User: The target is a DUF7673 family protein from Comamonas.

Target sequence: MIENRSELSPTERSALIEEMRPMSSEERVQSQAALQRLFEQASGFSSQAKGVARFLLSLWDSDRFQFELNAFRGFDRAIVQDCLTVLYWDSEVKSGIQNHIAGGAQALEELAAHWGLTVAAQSEGCTA

Starting binder sequence: MDEELRELERMAREVFDEIMRLLRKFDRGEGSEEDEERLDALIDRFVRLMRRIRWLRREIRRRS

The two are predicted to dock like this:
């Protein structure tokens, strides 16, 4: 009788694999589109743009960038929908949002600089 | 810990789906003041669920 349960039966492995795949390919495509829309919004000129930028930056690098939930009160509902979609997607995948934006982490650094959200300590040696 | 994570993920998807249904209702111009209050509460719950899920996933990775 095997009492050590460190290995899973084929049926148990199949159940775990199924459980660990919470997002369909359609949901992933929709989430990538939502992320693209948010990045375009964050790069724009609307009254919401800075708030959306802070949201995206907080997903990428939570140590440097904070996002306040009350900012959603100032967002159009379509933007709130996209934010929640991306938040859900970001939590489900192992690849950060920088891997799904044209220009990657550099684009996000430029976004932070555009809105003056860079950390002051980083400018000590040279102006960023 | 795995069972708590599964439960939170299920709850988060249910809350997410409800939020999306309400947002579509507002897109059709059919949202009430009660719907707005419900939407605000659901968004708060969703973000708290997602924070807990992200924390638990980090803990699972740290231990593996």
């Amino acid at each position: 009788m095997i009492e050590n349960r460190s290995e899973l039966s084929p049926t148990e492995r199949s159940a775990l694999i199924e459980e660990m795949r919470p997002m369909s390919s359609e949901e992933r495509v929709q989430s990538q589109a939502a992320l693209q829309r948010l990045f375009e919004q964050a790069s724009g000129f609307s009254s919401q743009a800075k708030g959306v930028a802070r949201f995206l930056l907080s997903l990428w690098d939570s140590d440097r960038f904070q996002f306040e939930l009350n900012a959603f009160r100032g967002f159009d509902r379509a933007i709130v929908q996209d934010c929640l979609t991306v938040l859900y997607w970001d939590s489900e995948v192992k690849s950060g949002i920088q891997n799904h934006i044209a220009g990657g982490a550099q684009a996000l650094e430029e976004l932070a600089a555009h809105w003056g959200l860079t950390v002051a300590a980083q400018s000590e040696g040279c102006t960023a | 810990m795995d069972e708590e994570l599964r439960e939170l993920e299920r709850m988060a998807r249910e809350v997410f789906d409800e939020i999306m249904r309400l947002l579509r209702k507002f897109d059709r111009g059919e949202g009430s003041e009660e719907d707005e209050e419900r939407l605000d509460a659901l968004i708060d719950r969703f973000v708290r669920l997602m924070r807990r899920i992200r924390w638990l996933r980090r803990e699972i990775r740290r231990r593996s």

Expert: All structures and effects on binding here are computed predictions, not laboratory measurements.

User: The first trial is R54->D, with the starting binder as the template. R54, on helix 2, forms a salt bridge with target D90 and rests on S91. Does this cost us any predicted binding?

Expert: Yes, predicted binding is lost, and the template stays. The variant has no reliable placement on the target. Aspartate probably turns the attraction to D90 into repulsion.

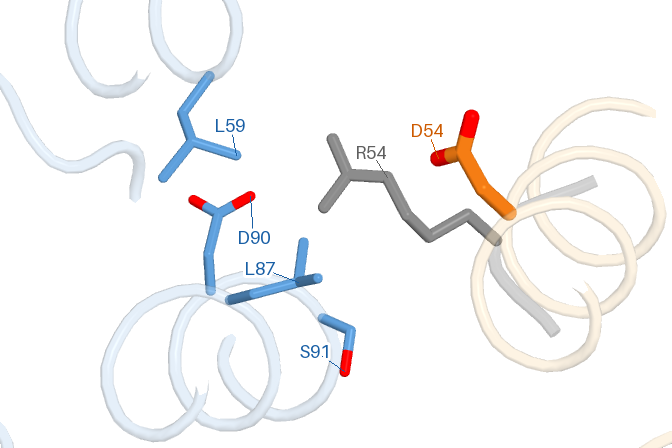
R54->D near target L59, L87, D90 and S91, with the old side chain gray, the new one orange and target residues blue. Only one of the repeated predictions is pictured each time, with dashes for its possible hydrogen bonds; the text goes by what most predictions agree on, which may be fewer bonds.

User: I19, on helix 1, touches target L84. Does I19->F render the binder less effective in the prediction?

Expert: Yes, less effective. The complex becomes uncertain, so new contacts can't be read. A rigid ring may be too bulky for the space isoleucine fills.

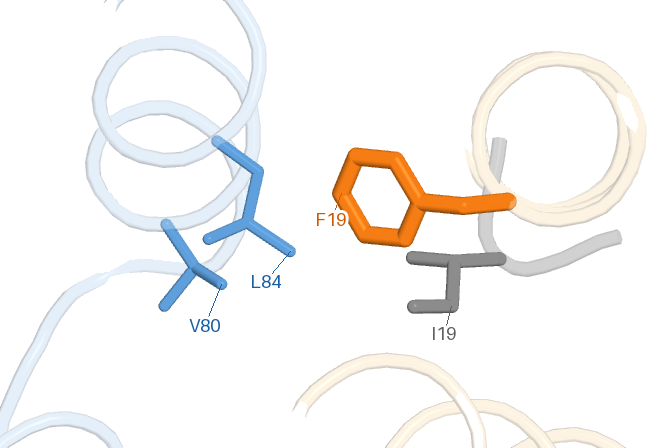
I19->F beside target V80 and L84.

User: L39, on helix 2, only grazes target R77. What's the likely effect of L39->Q?

Expert: Likely a loss in binding. Q39 hydrogen-bonds to R77, binder R54 to the target's L59 backbone and binder R58 to target S62, while binder M50 meets target S91. These added contacts don't explain the loss; perhaps leucine better supports the binder's own fold.

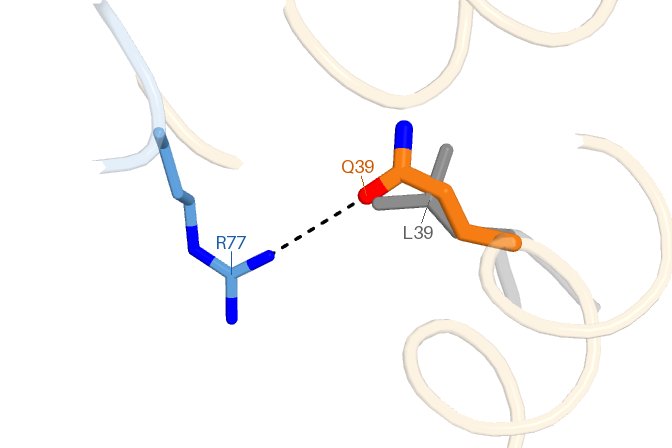
L39->Q beside target R77.

User: R13, on helix 1, makes a salt bridge with target E27 and lies against Y88. Assume R13->Q were introduced. Is binding predicted to drop?

Expert: Yes, sharply, and no dependable pose remains. Glutamine is shorter and neutral, so it cannot keep the charge pairing with E27, which may be an important anchor.

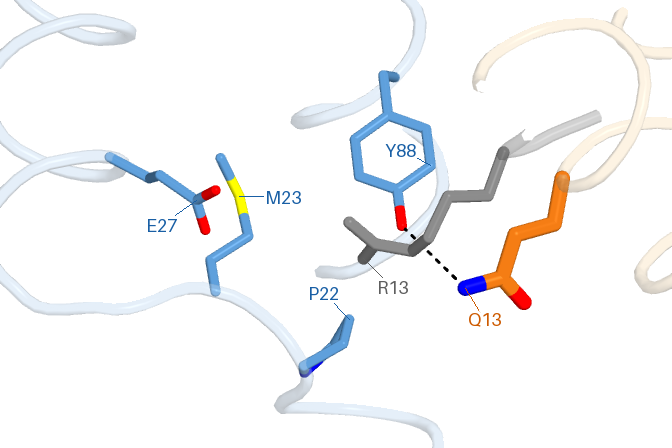
R13->Q with target P22, M23, E27 and Y88.

User: F46, on helix 2, sits against target L84, L87 and Y88. Does F46->R cost us any binding?

Expert: Yes, the predicted loss is large, and the binder's position becomes unclear. The change presumably removes a well-fitting ring from a hydrophobic patch and puts a charge in its place.

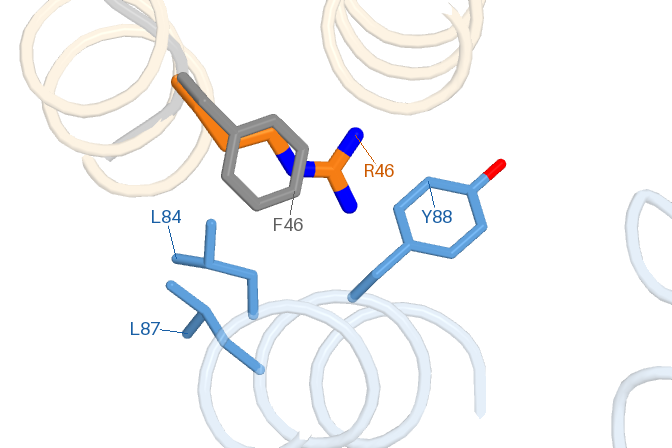
F46->R, overlaid on the template's pose, with target L84, L87 and Y88.

User: I43, on helix 2, contacts target F72 and L84. Does I43->T make the binder less effective?

Expert: Yes, it's predicted to be less effective. T43 keeps L84 but loses F72. Threonine is branched like isoleucine, but smaller and polar, so it probably covers this greasy surface less well.

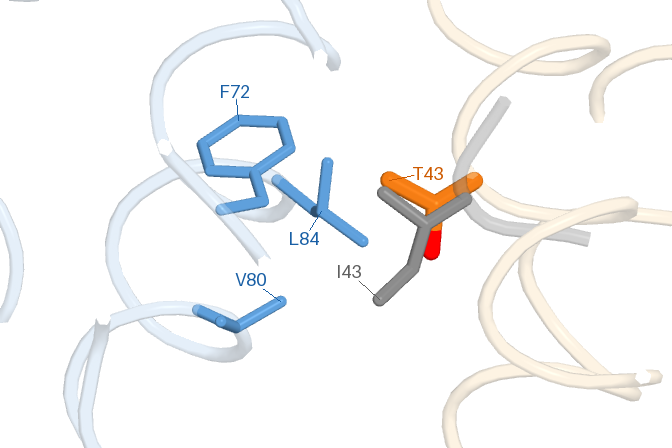
I43->T with target F72, V80 and L84.

User: On helix 1, F16 lies across target L84, T85 and Y88, and I19 touches L84. What's the likely effect of F16->E + I19->L?

Expert: Likely a large loss in binding, with no trustworthy pose. Placing a carboxylate on a mostly nonpolar surface is the obvious suspect, but the trial can't separate the two changes.

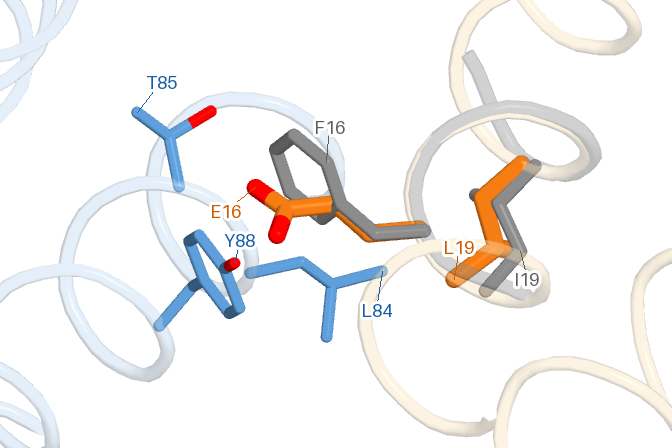
F16->E + I19->L, overlaid on the template's pose, with target L84, T85 and Y88.

User: L23, on helix 1, touches target R77 and Q81, while E34, on helix 2, has no lasting target contact. Assume L23->F + E34->A. Is binding predicted to drop?

Expert: No, it's predicted to rise, and this becomes the template. F23 keeps R77 and Q81 and adds V80 and L84, while A34 stays out of contact. The larger ring plausibly buries more hydrophobic surface, though neither change is tested alone.

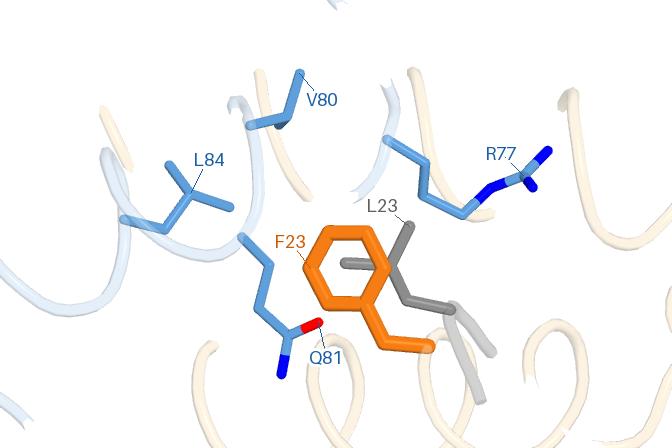
L23->F with target R77, V80, Q81 and L84.

User: Binder F16 still covers target L84, T85 and Y88. Does F16->H cost us anything?

Expert: Yes, predicted binding falls. H16 retains only Y88. Histidine's smaller, more polar ring seems a poorer match for this patch than phenylalanine's.

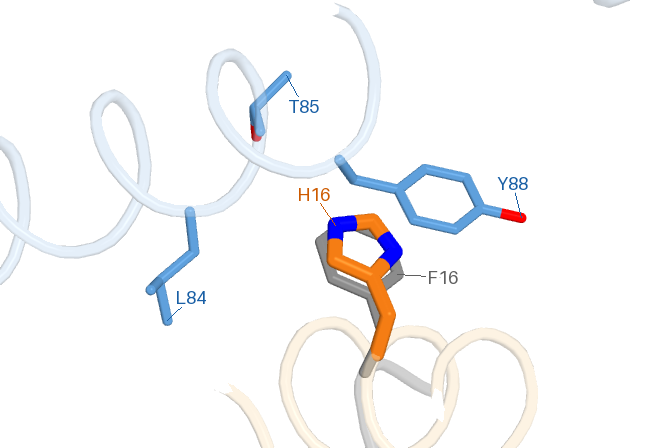
F16->H with target L84, T85 and Y88.

User: R48, on helix 2, just brushes target L69. Does R48->Y leave the binder less effective?

Expert: Yes, less effective in the prediction. Y48 makes no consistent target contact. With so little contact either way, the interface offers no clear explanation.

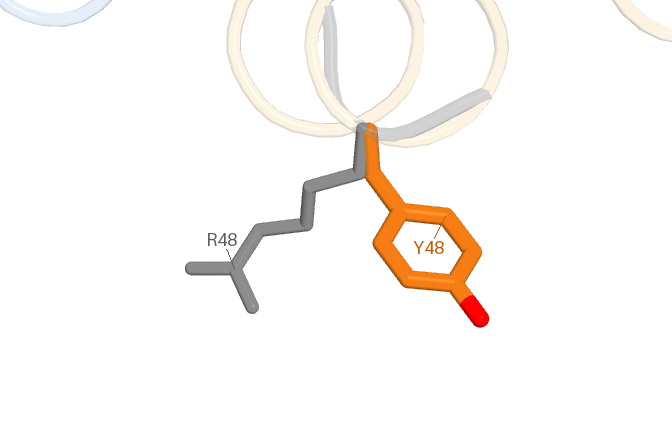
R48->Y, with the template overlaid on the new pose and no target residue close enough to draw.

User: A12, on helix 1, has no regular contact with the target. What's the likely effect of A12->R?

Expert: Likely a gain in binding, and the change enters the template. R12 lies against target Y88, hydrogen-bonds to S91 and forms a salt bridge with E92. Binder R57 also gains a hydrogen bond to S91. Arginine apparently spans a gap that alanine cannot, laying its chain along the ring and bringing its charge to the acid.

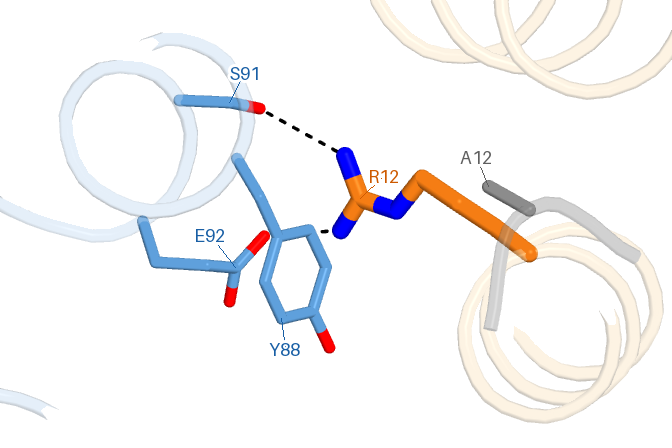
A12->R with target Y88, S91 and E92.

User: M50, on helix 2, rests on target L87 and S91. If M50->L were introduced, is binding predicted to drop?

Expert: No, it's predicted to rise, so the template takes this change. L50 touches only L87. Binder R12 gains a hydrogen bond to the target's S91 backbone, and binder I43 picks up target F72 again. Binder R57 loses a hydrogen bond to S91 and its salt bridge with E92. Compact, less flexible leucine may help its neighbours settle, but the contacts are a mixed trade.

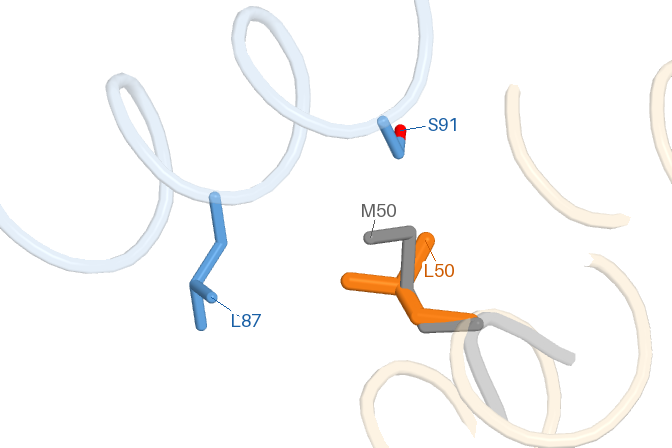
M50->L with target L87 and S91.

User: Binder F16 now touches target T85 and Y88. Does F16->W cost us any binding?

Expert: Yes, binding is predicted to weaken. W16 reaches L84 as well, but binder R12 loses its hydrogen bond to the target's S91 backbone. The bigger ring may disturb nearby packing. Since histidine also fares worse, the site seems to favor phenylalanine's particular size and nonpolar character.

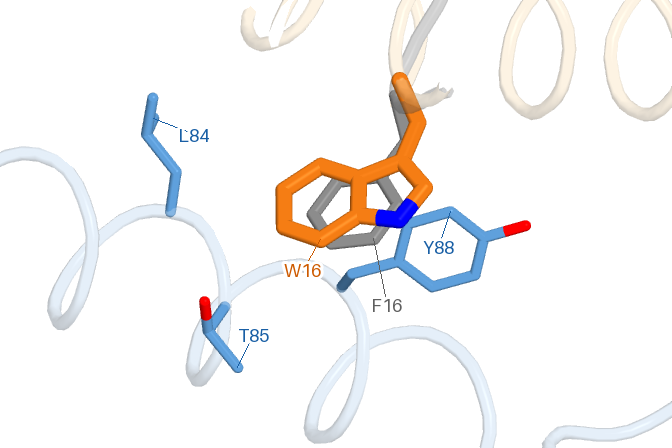
F16->W with target L84, T85 and Y88.

User: Binder R12 contacts target Y88, S91 and E92, and binder F16 contacts T85 and Y88. Does R12->V + F16->E render the binder less effective?

Expert: Yes, far less effective by prediction, and the pose is unresolved. Valine cannot supply arginine's polar bonds, and glutamate replaces a nonpolar ring with a charge. Both could contribute, in unknown shares.

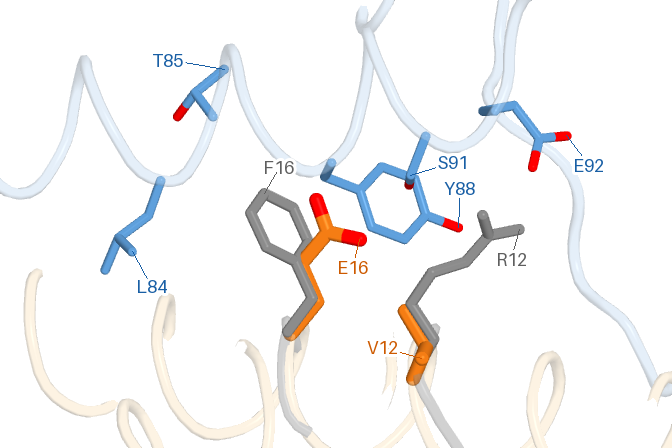
R12->V + F16->E, overlaid on the template's pose, with target L84, T85, Y88, S91 and E92.

User: Binder F46 now sits on target L84 and Y88. What's the likely effect of F46->L?

Expert: Likely a large loss in binding. L46 only skims L84 and no longer reaches Y88. Being hydrophobic is apparently not enough here; the ring's reach and flat face seem to matter.

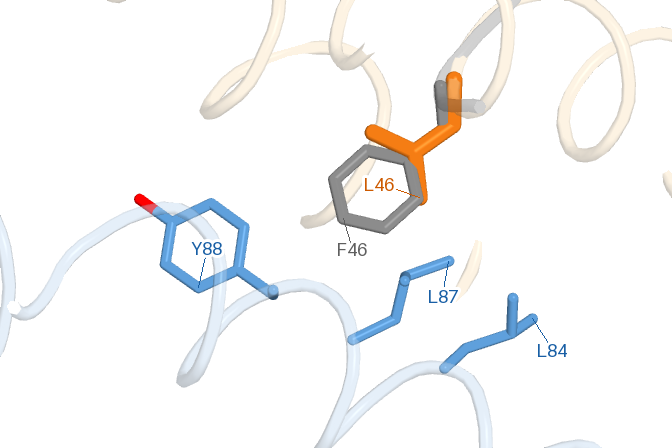
F46->L with target L84, L87 and Y88.

User: E36, on helix 2, has only a glancing contact with target R77 in this template. Assume E36->L. Is binding predicted to drop?

Expert: Yes, a drop is predicted. L36 makes just as little contact. Glutamate forms a salt bridge with R77 in the starting design, so its charge may still help at a distance.

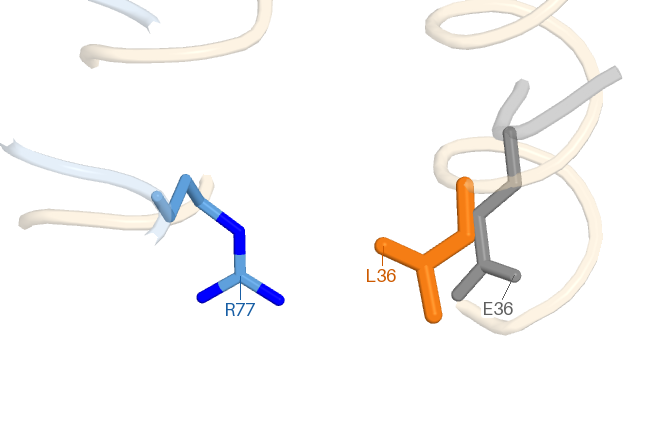
E36->L beside target R77.

User: Back to binder F46, against target L84 and Y88. Does F46->V cost us any binding?

Expert: Yes, a great deal of predicted binding, and no convincing pose emerges. Valine is shorter still than leucine and probably leaves a gap. All three replacements point to a need for the aromatic ring.

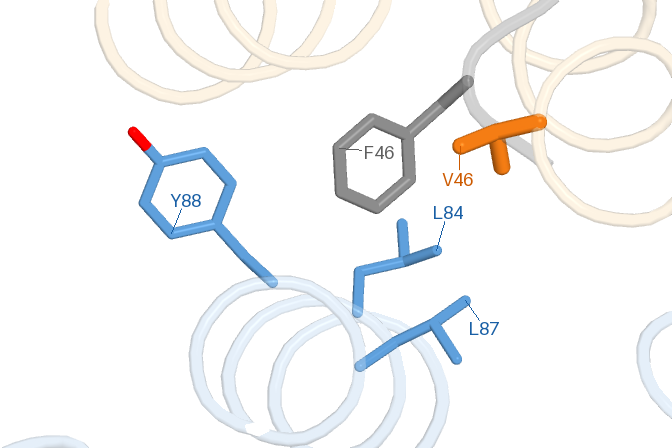
F46->V with target L84, L87 and Y88.

User: Which design is best overall?

Expert: The template carrying A12->R + L23->F + E34->A + M50->L. It is predicted to bind far better than the starting design, with a confidently modelled interface.

Final sequence: MDEELRELERMRREVFDEIMRLFRKFDRGEGSEADEERLDALIDRFVRLLRRIRWLRREIRRRS

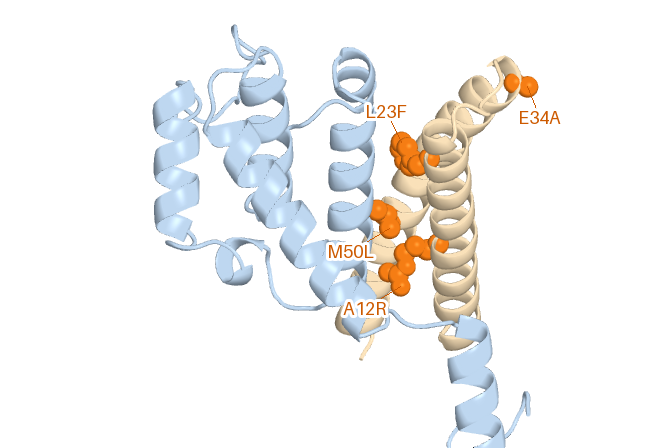
The final complex, with the target pale blue, the binder pale orange and side chains that differ from the start as orange spheres.

User: What does this target want from a binder?

Expert: The predictions favor a closely fitted hydrophobic centre along the target helix running from R77 to E92. That means phenylalanine at binder position 46, against target L84 and Y88, and at 16, against T85 and Y88. Binder F23, introduced in a paired change, covers R77, V80, Q81 and L84. Aliphatic side chains complete the patch, with isoleucine at 43 on target F72 and L84, and leucine at 50 on L87.

Around that centre, they favor long, positive side chains facing the target's acids: binder R12 for E92 and R13 for E27. The final model also pairs binder R10 with target E19, though no trial tests that position.

They disfavor shrinking or charging position 46, making 16 or 43 more polar, and adding bulk at 16 or 19. Neutralizing R13, reversing R54's charge and replacing E36 with leucine also lower predicted binding. Extra contacts alone are a poor guide, since both Q39 and W16 add some and are still predicted to bind less well.